Client: My target is a DsrE family protein from a Deltaproteobacteria bacterium: MAKIVVIISHGSNSDKSSIAMTIANAAKSGGHEVAVFLTSDAVYLAKHGYADSSVYRPFKGLEELVNSYLEAKGTMWACAPCVIHRGLKNEDMLEGVVVTGAGSLLEWIAAGAQTVCY

My starting nanobody, numbered sequentially: QVQLVESGGGLVQPGGRLRLSCAASGFTSSSFYGQWYRQSPGTERELVAAITDDGSITDYGDSVKGRFTISRDNAKTTVYLEMNSLKPEDTATYYCSANGPYGRYWGRGTQVTVSS

The predicted pose of the binder on its target:
Amino acid sequence: MAKIVVIISHGSNSDKSSIAMTIANAAKSGGHEVAVFLTSDAVYLAKHGYADSSVYRPFKGLEELVNSYLEAKGTMWACAPCVIHRGLKNEDMLEGVVVTGAGSLLEWIAAGAQTVCY
Amino acid sequence: QVQLVESGGGLVQPGGRLRLSCAASGFTSSSFYGQWYRQSPGTERELVAAITDDGSITDYGDSVKGRFTISRDNAKTTVYLEMNSLKPEDTATYYCSANGPYGRYWGRGTQVTVSS
């Protein structure tokens, strides 16, 4: 059992966000302690409706990947400066997403979390 | 356990000023995404101001820009709201909110009433 942070910087225009969310779901299903940290354009993954048409076969649809992760009570953070820069508010985020910053990431790293970046 | 305690509310005349404080305890770090919301009876809570964990970036609701200033003192684990040029429309219960790694926390609120 590991402590893992999956850091994502790509929006729905890249298969990298689908790859990252697939890994996050697999890690959560495997009983690992997982957090997804959305940075840059990836903060939009946490916005209602954003990922609903993004599909990179053979991966599941991006909306399904995000919803599955959150339904499994996966920890998901949206980078506060990135959210503010894009004119987004807490109220724009999917239920379960926490708008937070470097302090949350660094707390997990200090507790021994491994980082995986996309 | 995380606790947020607001203070500094009260009755003030239009054009006046108040300073609200939100003392936070129970966080493992003194830095967190801090926010002020307000709510009048029969309405939904609305964002007043937000401040990043290191204080370097702030955000404001349109109706308070230029009149309100959010700030923080991480040595005291406290977030502030300086309210200037108060209007009767600013009358509300003001709530402190903080986002940590595992969730979002709310204070109990402090009343601000602006009337002559």
């Amino acid at each position: 059992m590991a402590k893992i942070v999956v850091i994502i910087s790509h929006g729905s225009n890249s298969d990298k966000s689908s790859i990252a969310m697939t890994i996050a779901n697999a890690a959560k299903s495997g009983g690992h302690e997982v957090a997804v940290f959305l940075t840059s354009d990836a903060v939009y993954l946490a916005k209602h409706g954003y990922a609903d048409s993004s599909v990179y076969r053979p991966f599941k649809g991006l909306e399904e990947l995000v919803n599955s992760y959150l339904e499994a009570k996966g920890t998901m953070w949206a980078c506060a400066p990135c959210v503010i820069h894009r004119g987004l508010k807490n109220e724009d985020m999917l239920e379960g997403v926490v708008v937070t910053g470097a302090g949350s990431l660094l707390e997990w790293i200090a507790a021994g979390a491994q980082t995986v970046c996309y | 356990q995380v606790q947020l305690v607001e203070s500094g509310g009260g009755l003030v005349q239009p054009g006046g000023r108040l300073r609200l404080s939100c003392a936070a305890s129970g966080f493992t770090s003194s830095s967190f995404y801090g926010q002020w919301y307000r709510q009048s009876p029969g309405t939904e809570r609305e964002l007043v101001a937000a401040i990043t964990d290191d204080g370097s970036i702030t955000d404001y609701g349109d109706s308070v820009k230029g009149r309100f200033t959010i700030s923080r003192d991480n040595a005291k684990t406290t977030v502030y709201l300086e309210m200037n040029s108060l209007k009767p429309e600013d009358t509300a219960t003001y709530y402190c909110s903080a986002n940590g790694p595992y969730g979002r926390y709310w204070g109990r609120g402090t009343q601000v009433t602006v009337s002559s």

Consultant: Every structure and binding effect discussed here is computed, not measured.

Client: Is Ile57Val+Tyr102Arg worth it? In CDR2, Ile57 rests on target Pro81 and Ile84; in CDR3, Tyr102 contacts and hydrogen-bonds to target Trp108.

Consultant: Probably, yes. A gain in binding is predicted, and this becomes the template, the design to beat. Val57 keeps only Ile84 and Arg102 has no stable partner, so the contacts don't explain the gain.

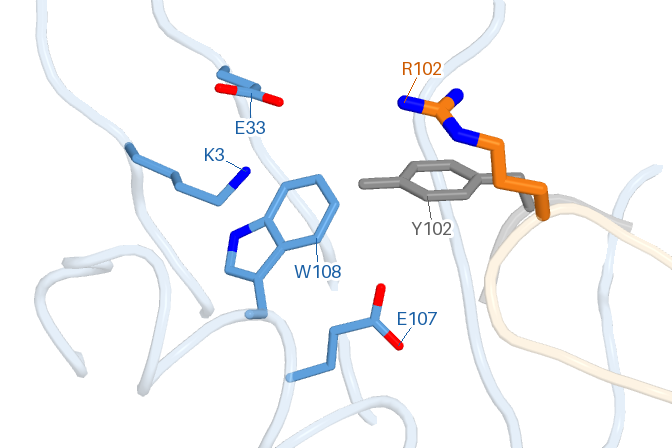
Tyr102Arg near target Lys3, Glu33, Glu107 and Trp108, with the old side chain gray, the new orange and the target's residues blue. The close-ups each come from a single predicted structure, whose polar contacts are dashed; a bond that most other predictions lack is treated as absent in the text.

Client: Briefly: Gln35His+Arg104Gln and binding? Gln35 in CDR1 hydrogen-bonds to target Asn90, which Arg104 in CDR3 also touches.

Consultant: Little predicted effect, so the template stays. His35 preserves the bond, suggesting another polar group can serve. Gln104 hardly reaches Asn90, and binder Asp53 loses its bond to target Gly103.

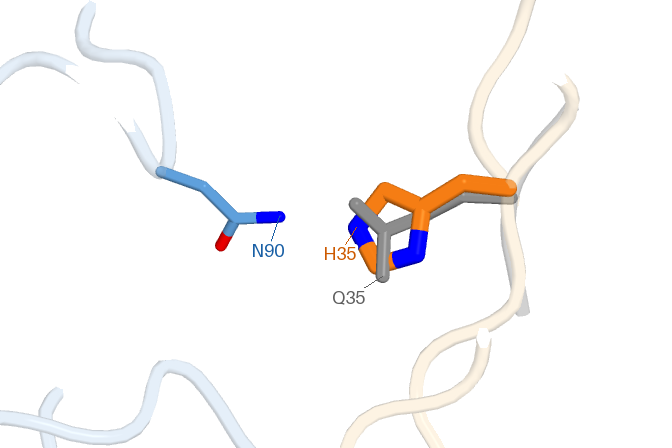
Gln35His beside target Asn90.

Client: Explain how Thr52Leu+Gly103Ile changes binding. Thr52 in CDR2 meets target Pro81; our Gly103 in CDR3 grazes target Val98.

Consultant: It erodes predicted binding severely, leaving no reliable pose. Either larger side chain might crowd the interface.

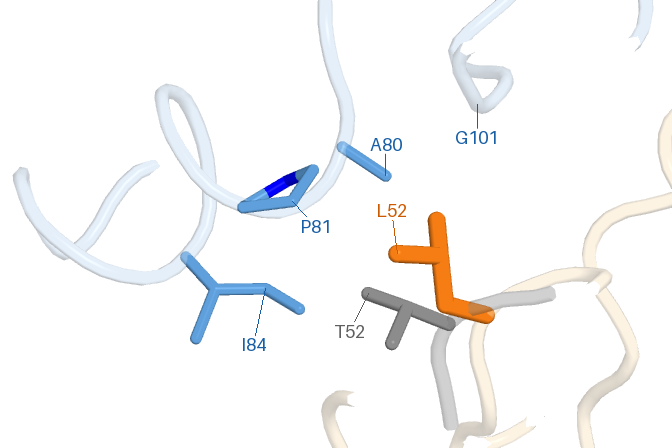
Thr52Leu among target Ala80, Pro81, Ile84 and Gly101.

Client: Would Asp59Glu+Gly103Trp be a stronger or weaker candidate? Asp59 in CDR2 touches target Ile84 and forms a salt bridge with Lys89; our Gly103 skims target Val98.

Consultant: Much weaker, the predictions suggest, with no trustworthy placement. Glutamate keeps the charge but reaches farther, while tryptophan may hinder a loop shape that glycine allows.

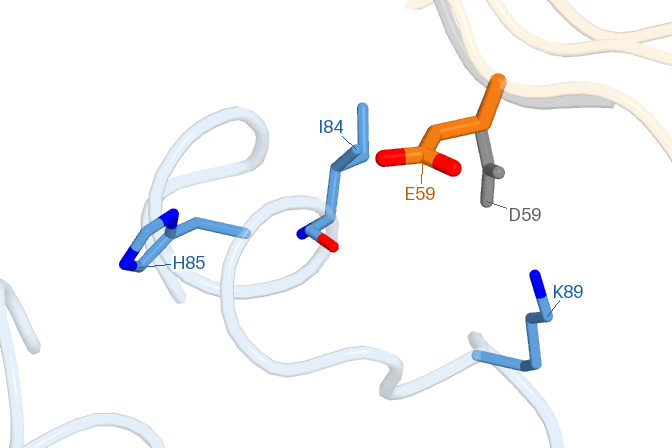
Asp59Glu, laid onto the template's pose, near target Ile84, His85 and Lys89.

Client: Does Ser31Leu+Thr52Val bind more strongly than the template? Ser31 in CDR1 lies against target Gly103, and Thr52 against Pro81.

Consultant: Yes, stronger binding is predicted, and both swaps enter the template. Leu31 stays on Gly103, while Val52 covers Ala80 as well as Pro81. Binder Asp53 gains a bond to target Ala102's backbone, though our Tyr37 and Asn99 lose packing against target Glu91 and Val99, respectively. Valine trades threonine's hydroxyl for a methyl, plausibly suiting this nonpolar patch without leucine's bulk, but either swap could supply the gain.

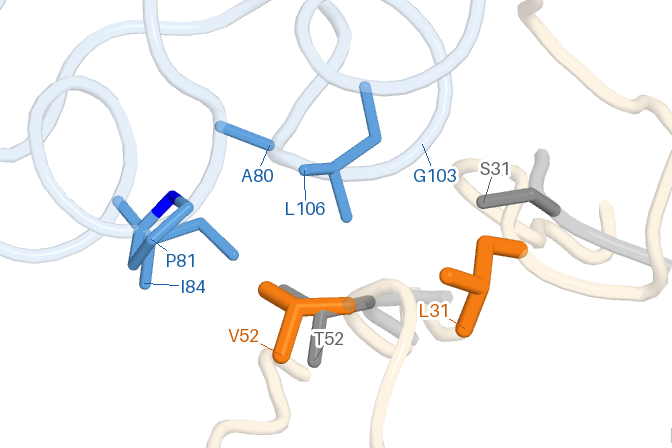
Thr52Val and Ser31Leu with target Ala80, Pro81, Ile84, Gly103 and Leu106.

Client: Rate Asn99Ile+Arg104Tyr: helps, hurts or neutral? Asn99 in CDR3 touches target Val98 and hydrogen-bonds to Val99's backbone, while its own backbone bonds to target Thr100. Arg104 meets target Asn90.

Consultant: It hurts predicted binding badly, and no credible pose emerges. Isoleucine's side chain cannot hydrogen-bond to that target strand, a possible cause, though Tyr104 may contribute.

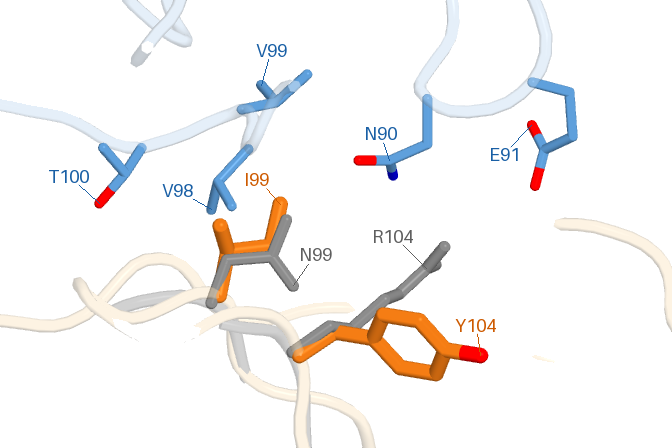
Asn99Ile and Arg104Tyr, laid onto the template's pose, by target Asn90, Glu91, Val98, Val99 and Thr100.

Client: I'm considering Tyr33Gln+Arg102Tyr. Tyr33 in CDR1 covers target Ala80, Ile84 and Val99, and in this template Arg102 has a salt bridge with target Glu107. Worth it?

Consultant: Probably not; binding is predicted to fall steeply, with no dependable pose. The starting design accommodates Tyr102, so I suspect mainly the loss of the Tyr33 ring from that hydrophobic patch.

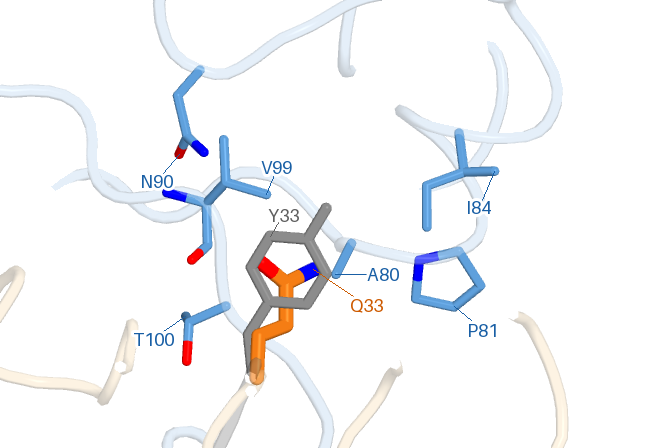
Tyr33Gln, laid onto the template's pose, amid target Ala80, Pro81, Ile84, Asn90, Val99 and Thr100.

Client: What about Leu31Ile+Pro101Val? Leu31 touches target Gly103. Pro101 in CDR3 nestles against target Trp77 and Ser104, its backbone hydrogen-bonded to Trp77.

Consultant: It greatly impairs modelled binding. Ile31 keeps its contact, but Val101 leaves Trp77, touching Ser104, Glu107 and Trp108, and our Arg102 loses its salt bridge. Proline's rigidity may hold the loop in position.

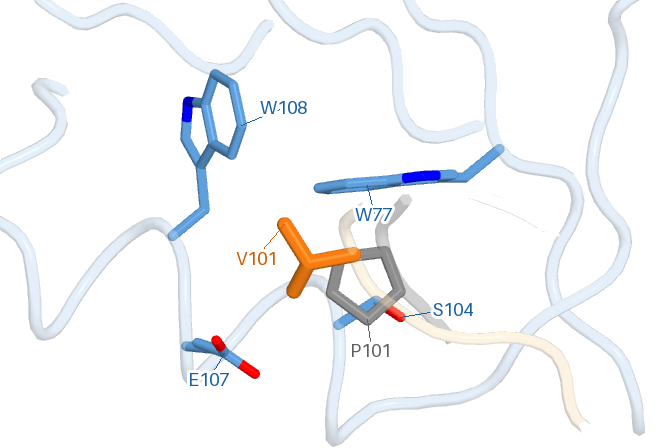
Pro101Val with target Trp77, Ser104, Glu107 and Trp108.

Client: How does Thr28Ser+Gly103Asn change binding? Thr28 in CDR1 leans on target Glu107; our Gly103 only brushes target Val98.

Consultant: It sharply erodes predicted binding. Ser28 hydrogen-bonds to Glu107, binder Tyr37 regains target Glu91, and Asn103 still hardly meets Val98. However, CDR3 loses its Thr100 bond, its Trp77 packing and its salt bridge, hinting that replacing glycine disturbs the loop.

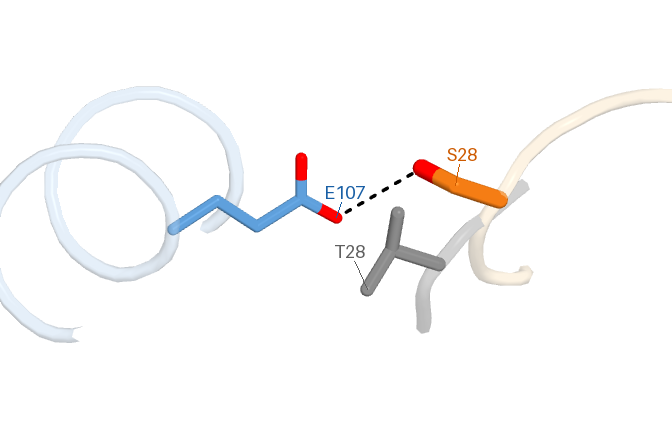
Thr28Ser beside target Glu107.

Client: Is Pro101Met+Gly103Met a stronger or weaker candidate? Those binder residues sit on target Trp77 and Ser104, and just beside Val98, respectively.

Consultant: Weaker, going by the prediction. Met101 retains proline's contacts, including the backbone bond, and adds Glu107 and Trp108; Met103 scarcely reaches Val98. The Thr100 bond and Arg102's salt bridge vanish, so extra packing apparently cannot make up for them.

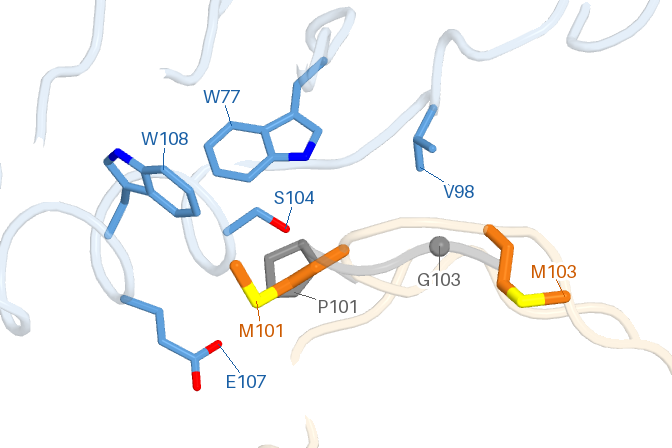
Pro101Met and Gly103Met near target Trp77, Val98, Ser104, Glu107 and Trp108.

Client: Does Tyr33Asp+Pro101Ile beat the template? Tyr33 spans target Ala80, Ile84 and Val99; Pro101 holds target Trp77 and Ser104.

Consultant: No, predicted binding weakens drastically, without a convincing pose. Burying a charge against nonpolar residues is probably costly, and losing proline may compound that.

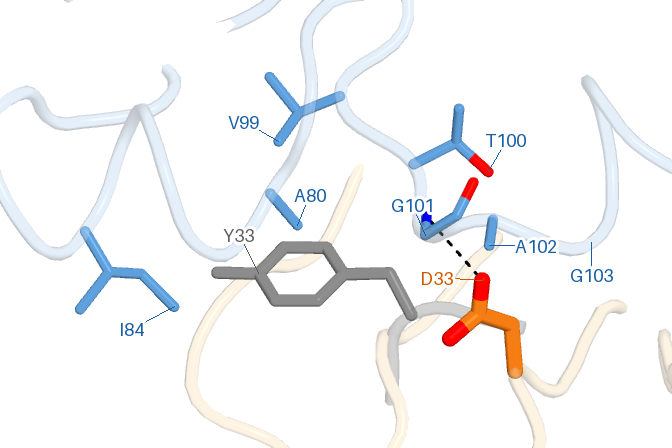
Tyr33Asp near target Ala80, Ile84 and Val99 through Gly103.

Client: How would you rate Asn99Asp+Pro101Ser? Asn99 hydrogen-bonds to target Val99 and Thr100, and Pro101 to target Trp77.

Consultant: It hurts considerably in the predictions. Asp99 lies along Val98 through Thr100 without either bond, perhaps because aspartate lacks asparagine's side-chain donor. Ser101 still touches Trp77 but bonds to Ser104 and Glu107 instead, and Arg102's salt bridge goes.

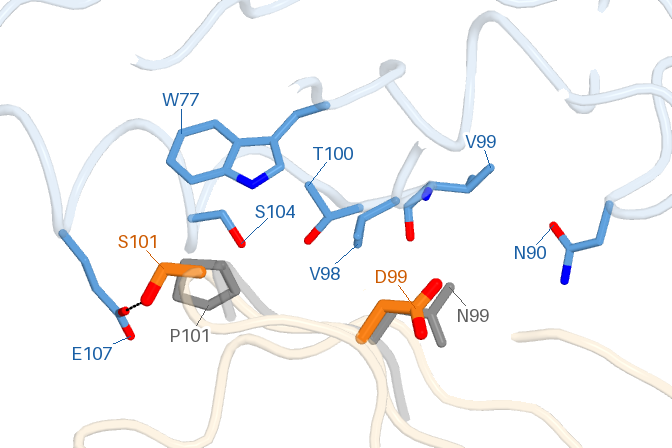
Pro101Ser and Asn99Asp with target Trp77, Asn90, Val98 through Thr100, Ser104 and Glu107.

Client: Is Asp53Glu+Asp59Glu worthwhile? Asp53 in CDR2 touches target Gly101 and hydrogen-bonds to the backbone of Ala102 and Gly103. Asp59 meets target Ile84 and Lys89.

Consultant: Probably not; a large drop in binding is predicted. Glu59 keeps its contacts, but Glu53's bonds shift to Gly101 and Ala102. Our Val52 loses target Ala80, although Asn99 regains packing on target Val99. Shorter aspartate may better fit the backbone NH groups at the start of that target helix.

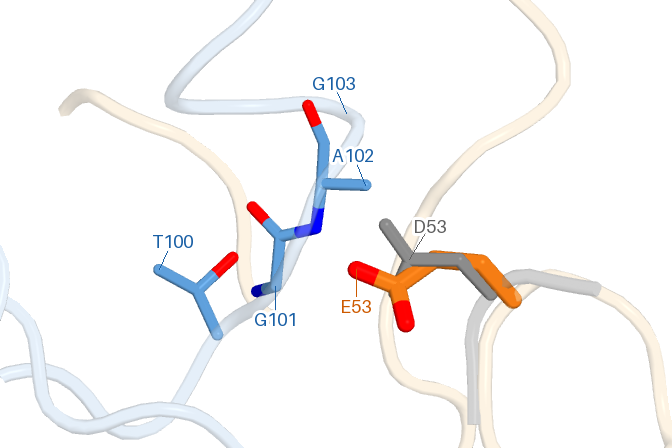
Asp53Glu beside target Thr100, Gly101, Ala102 and Gly103.

Client: Briefly: Leu31Glu+Arg102Lys? Leu31 rests on target Gly103, and Arg102 pairs with target Glu107.

Consultant: It heavily impairs predicted binding, and the pose is uncertain. Glu31 could be repelled by Glu107, and lysine may not reproduce arginine's forked hydrogen bonding.

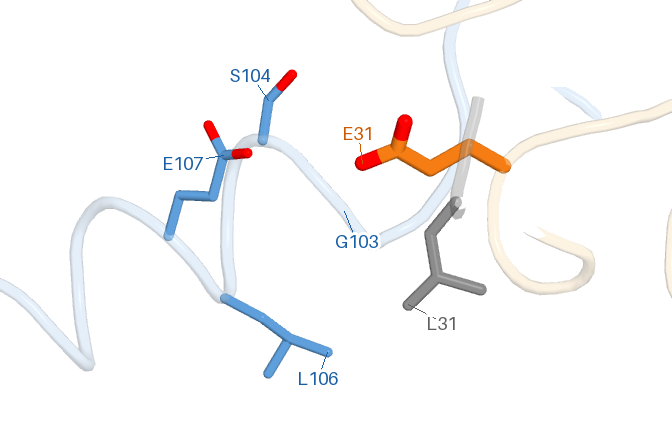
Leu31Glu near target Gly103, Ser104, Leu106 and Glu107.

Client: Explain the effect of Tyr33Ile+Gln35Thr. Tyr33 lies across target Ala80, Ile84 and Val99, while Gln35 bonds to target Asn90.

Consultant: Computed binding erodes greatly, with no reliable arrangement. Isoleucine is hydrophobic but may lack the ring's breadth, and threonine may fall short of Asn90.

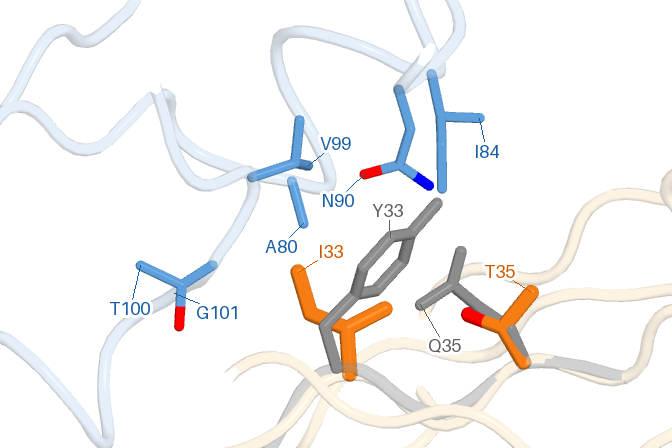
Tyr33Ile and Gln35Thr, laid onto the template's pose, near target Ala80, Ile84, Asn90 and Val99 through Gly101.

Client: Would Tyr33Ser+Asp59Glu be stronger or weaker? Both original residues touch target Ile84, with Tyr33 also on Ala80 and Val99, and Asp59 on Lys89.

Consultant: Far weaker, as predicted, and without a credible pose. Serine probably leaves the hydrophobic patch uncovered, though Glu59 may share responsibility.

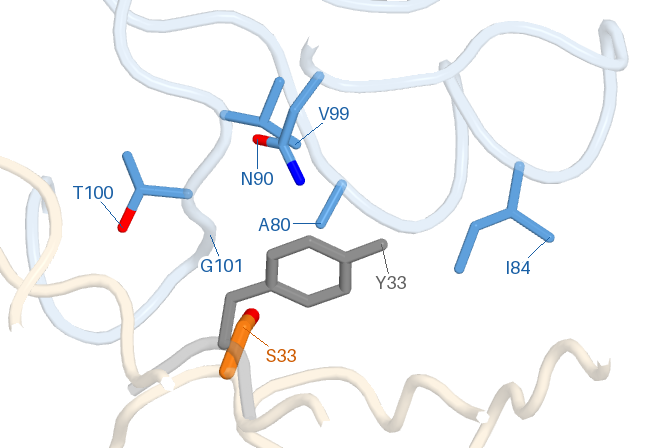
Tyr33Ser, laid onto the template's pose, near target Ala80, Ile84, Asn90 and Val99 through Gly101.

Client: Which design comes out best?

Consultant: The template carrying Ser31Leu+Thr52Val+Ile57Val+Tyr102Arg. It is predicted to bind far better than the start, with moderate confidence in its interface: QVQLVESGGGLVQPGGRLRLSCAASGFTSSLFYGQWYRQSPGTERELVAAIVDDGSVTDYGDSVKGRFTISRDNAKTTVYLEMNSLKPEDTATYYCSANGPRGRYWGRGTQVTVSS

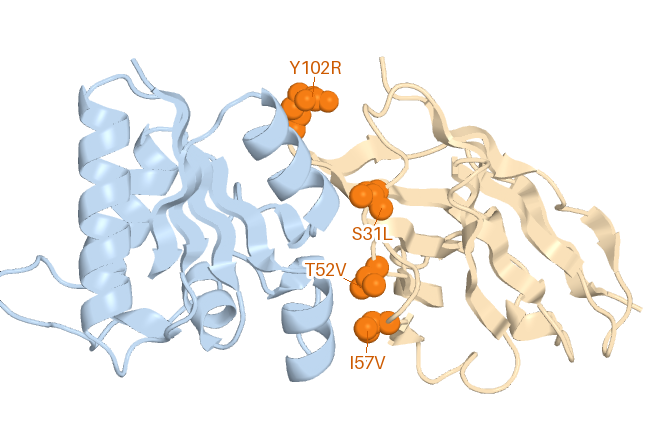
The final complex, target pale blue and binder pale orange, with side chains changed from the start as orange spheres.

Client: What does this target want from a binder?

Consultant: The predictions favor nonpolar cover for target Ala80, Pro81, Ile84 and Val99, supplied by a broad ring at binder Tyr33 and compact valines at 52 and 57, with Leu31 over target Gly103. Around that, they favor precisely placed polar groups: Asp53 at the target's Ala102 and Gly103 backbone, Asp59 at its Lys89, and glutamine or perhaps histidine at 35 for its Asn90. In CDR3, they favor Asn99 along the target's strand, Pro101 against its Trp77, Arg102 toward its Glu107, and glycine at 103.

Since the swaps come in pairs, individual preferences remain inferences. Still, the predictions argue against shrinking Tyr33, lengthening the aspartates, putting an acid at 31, or replacing the binder's Asn99, Pro101 or Gly103, even when a replacement adds contacts.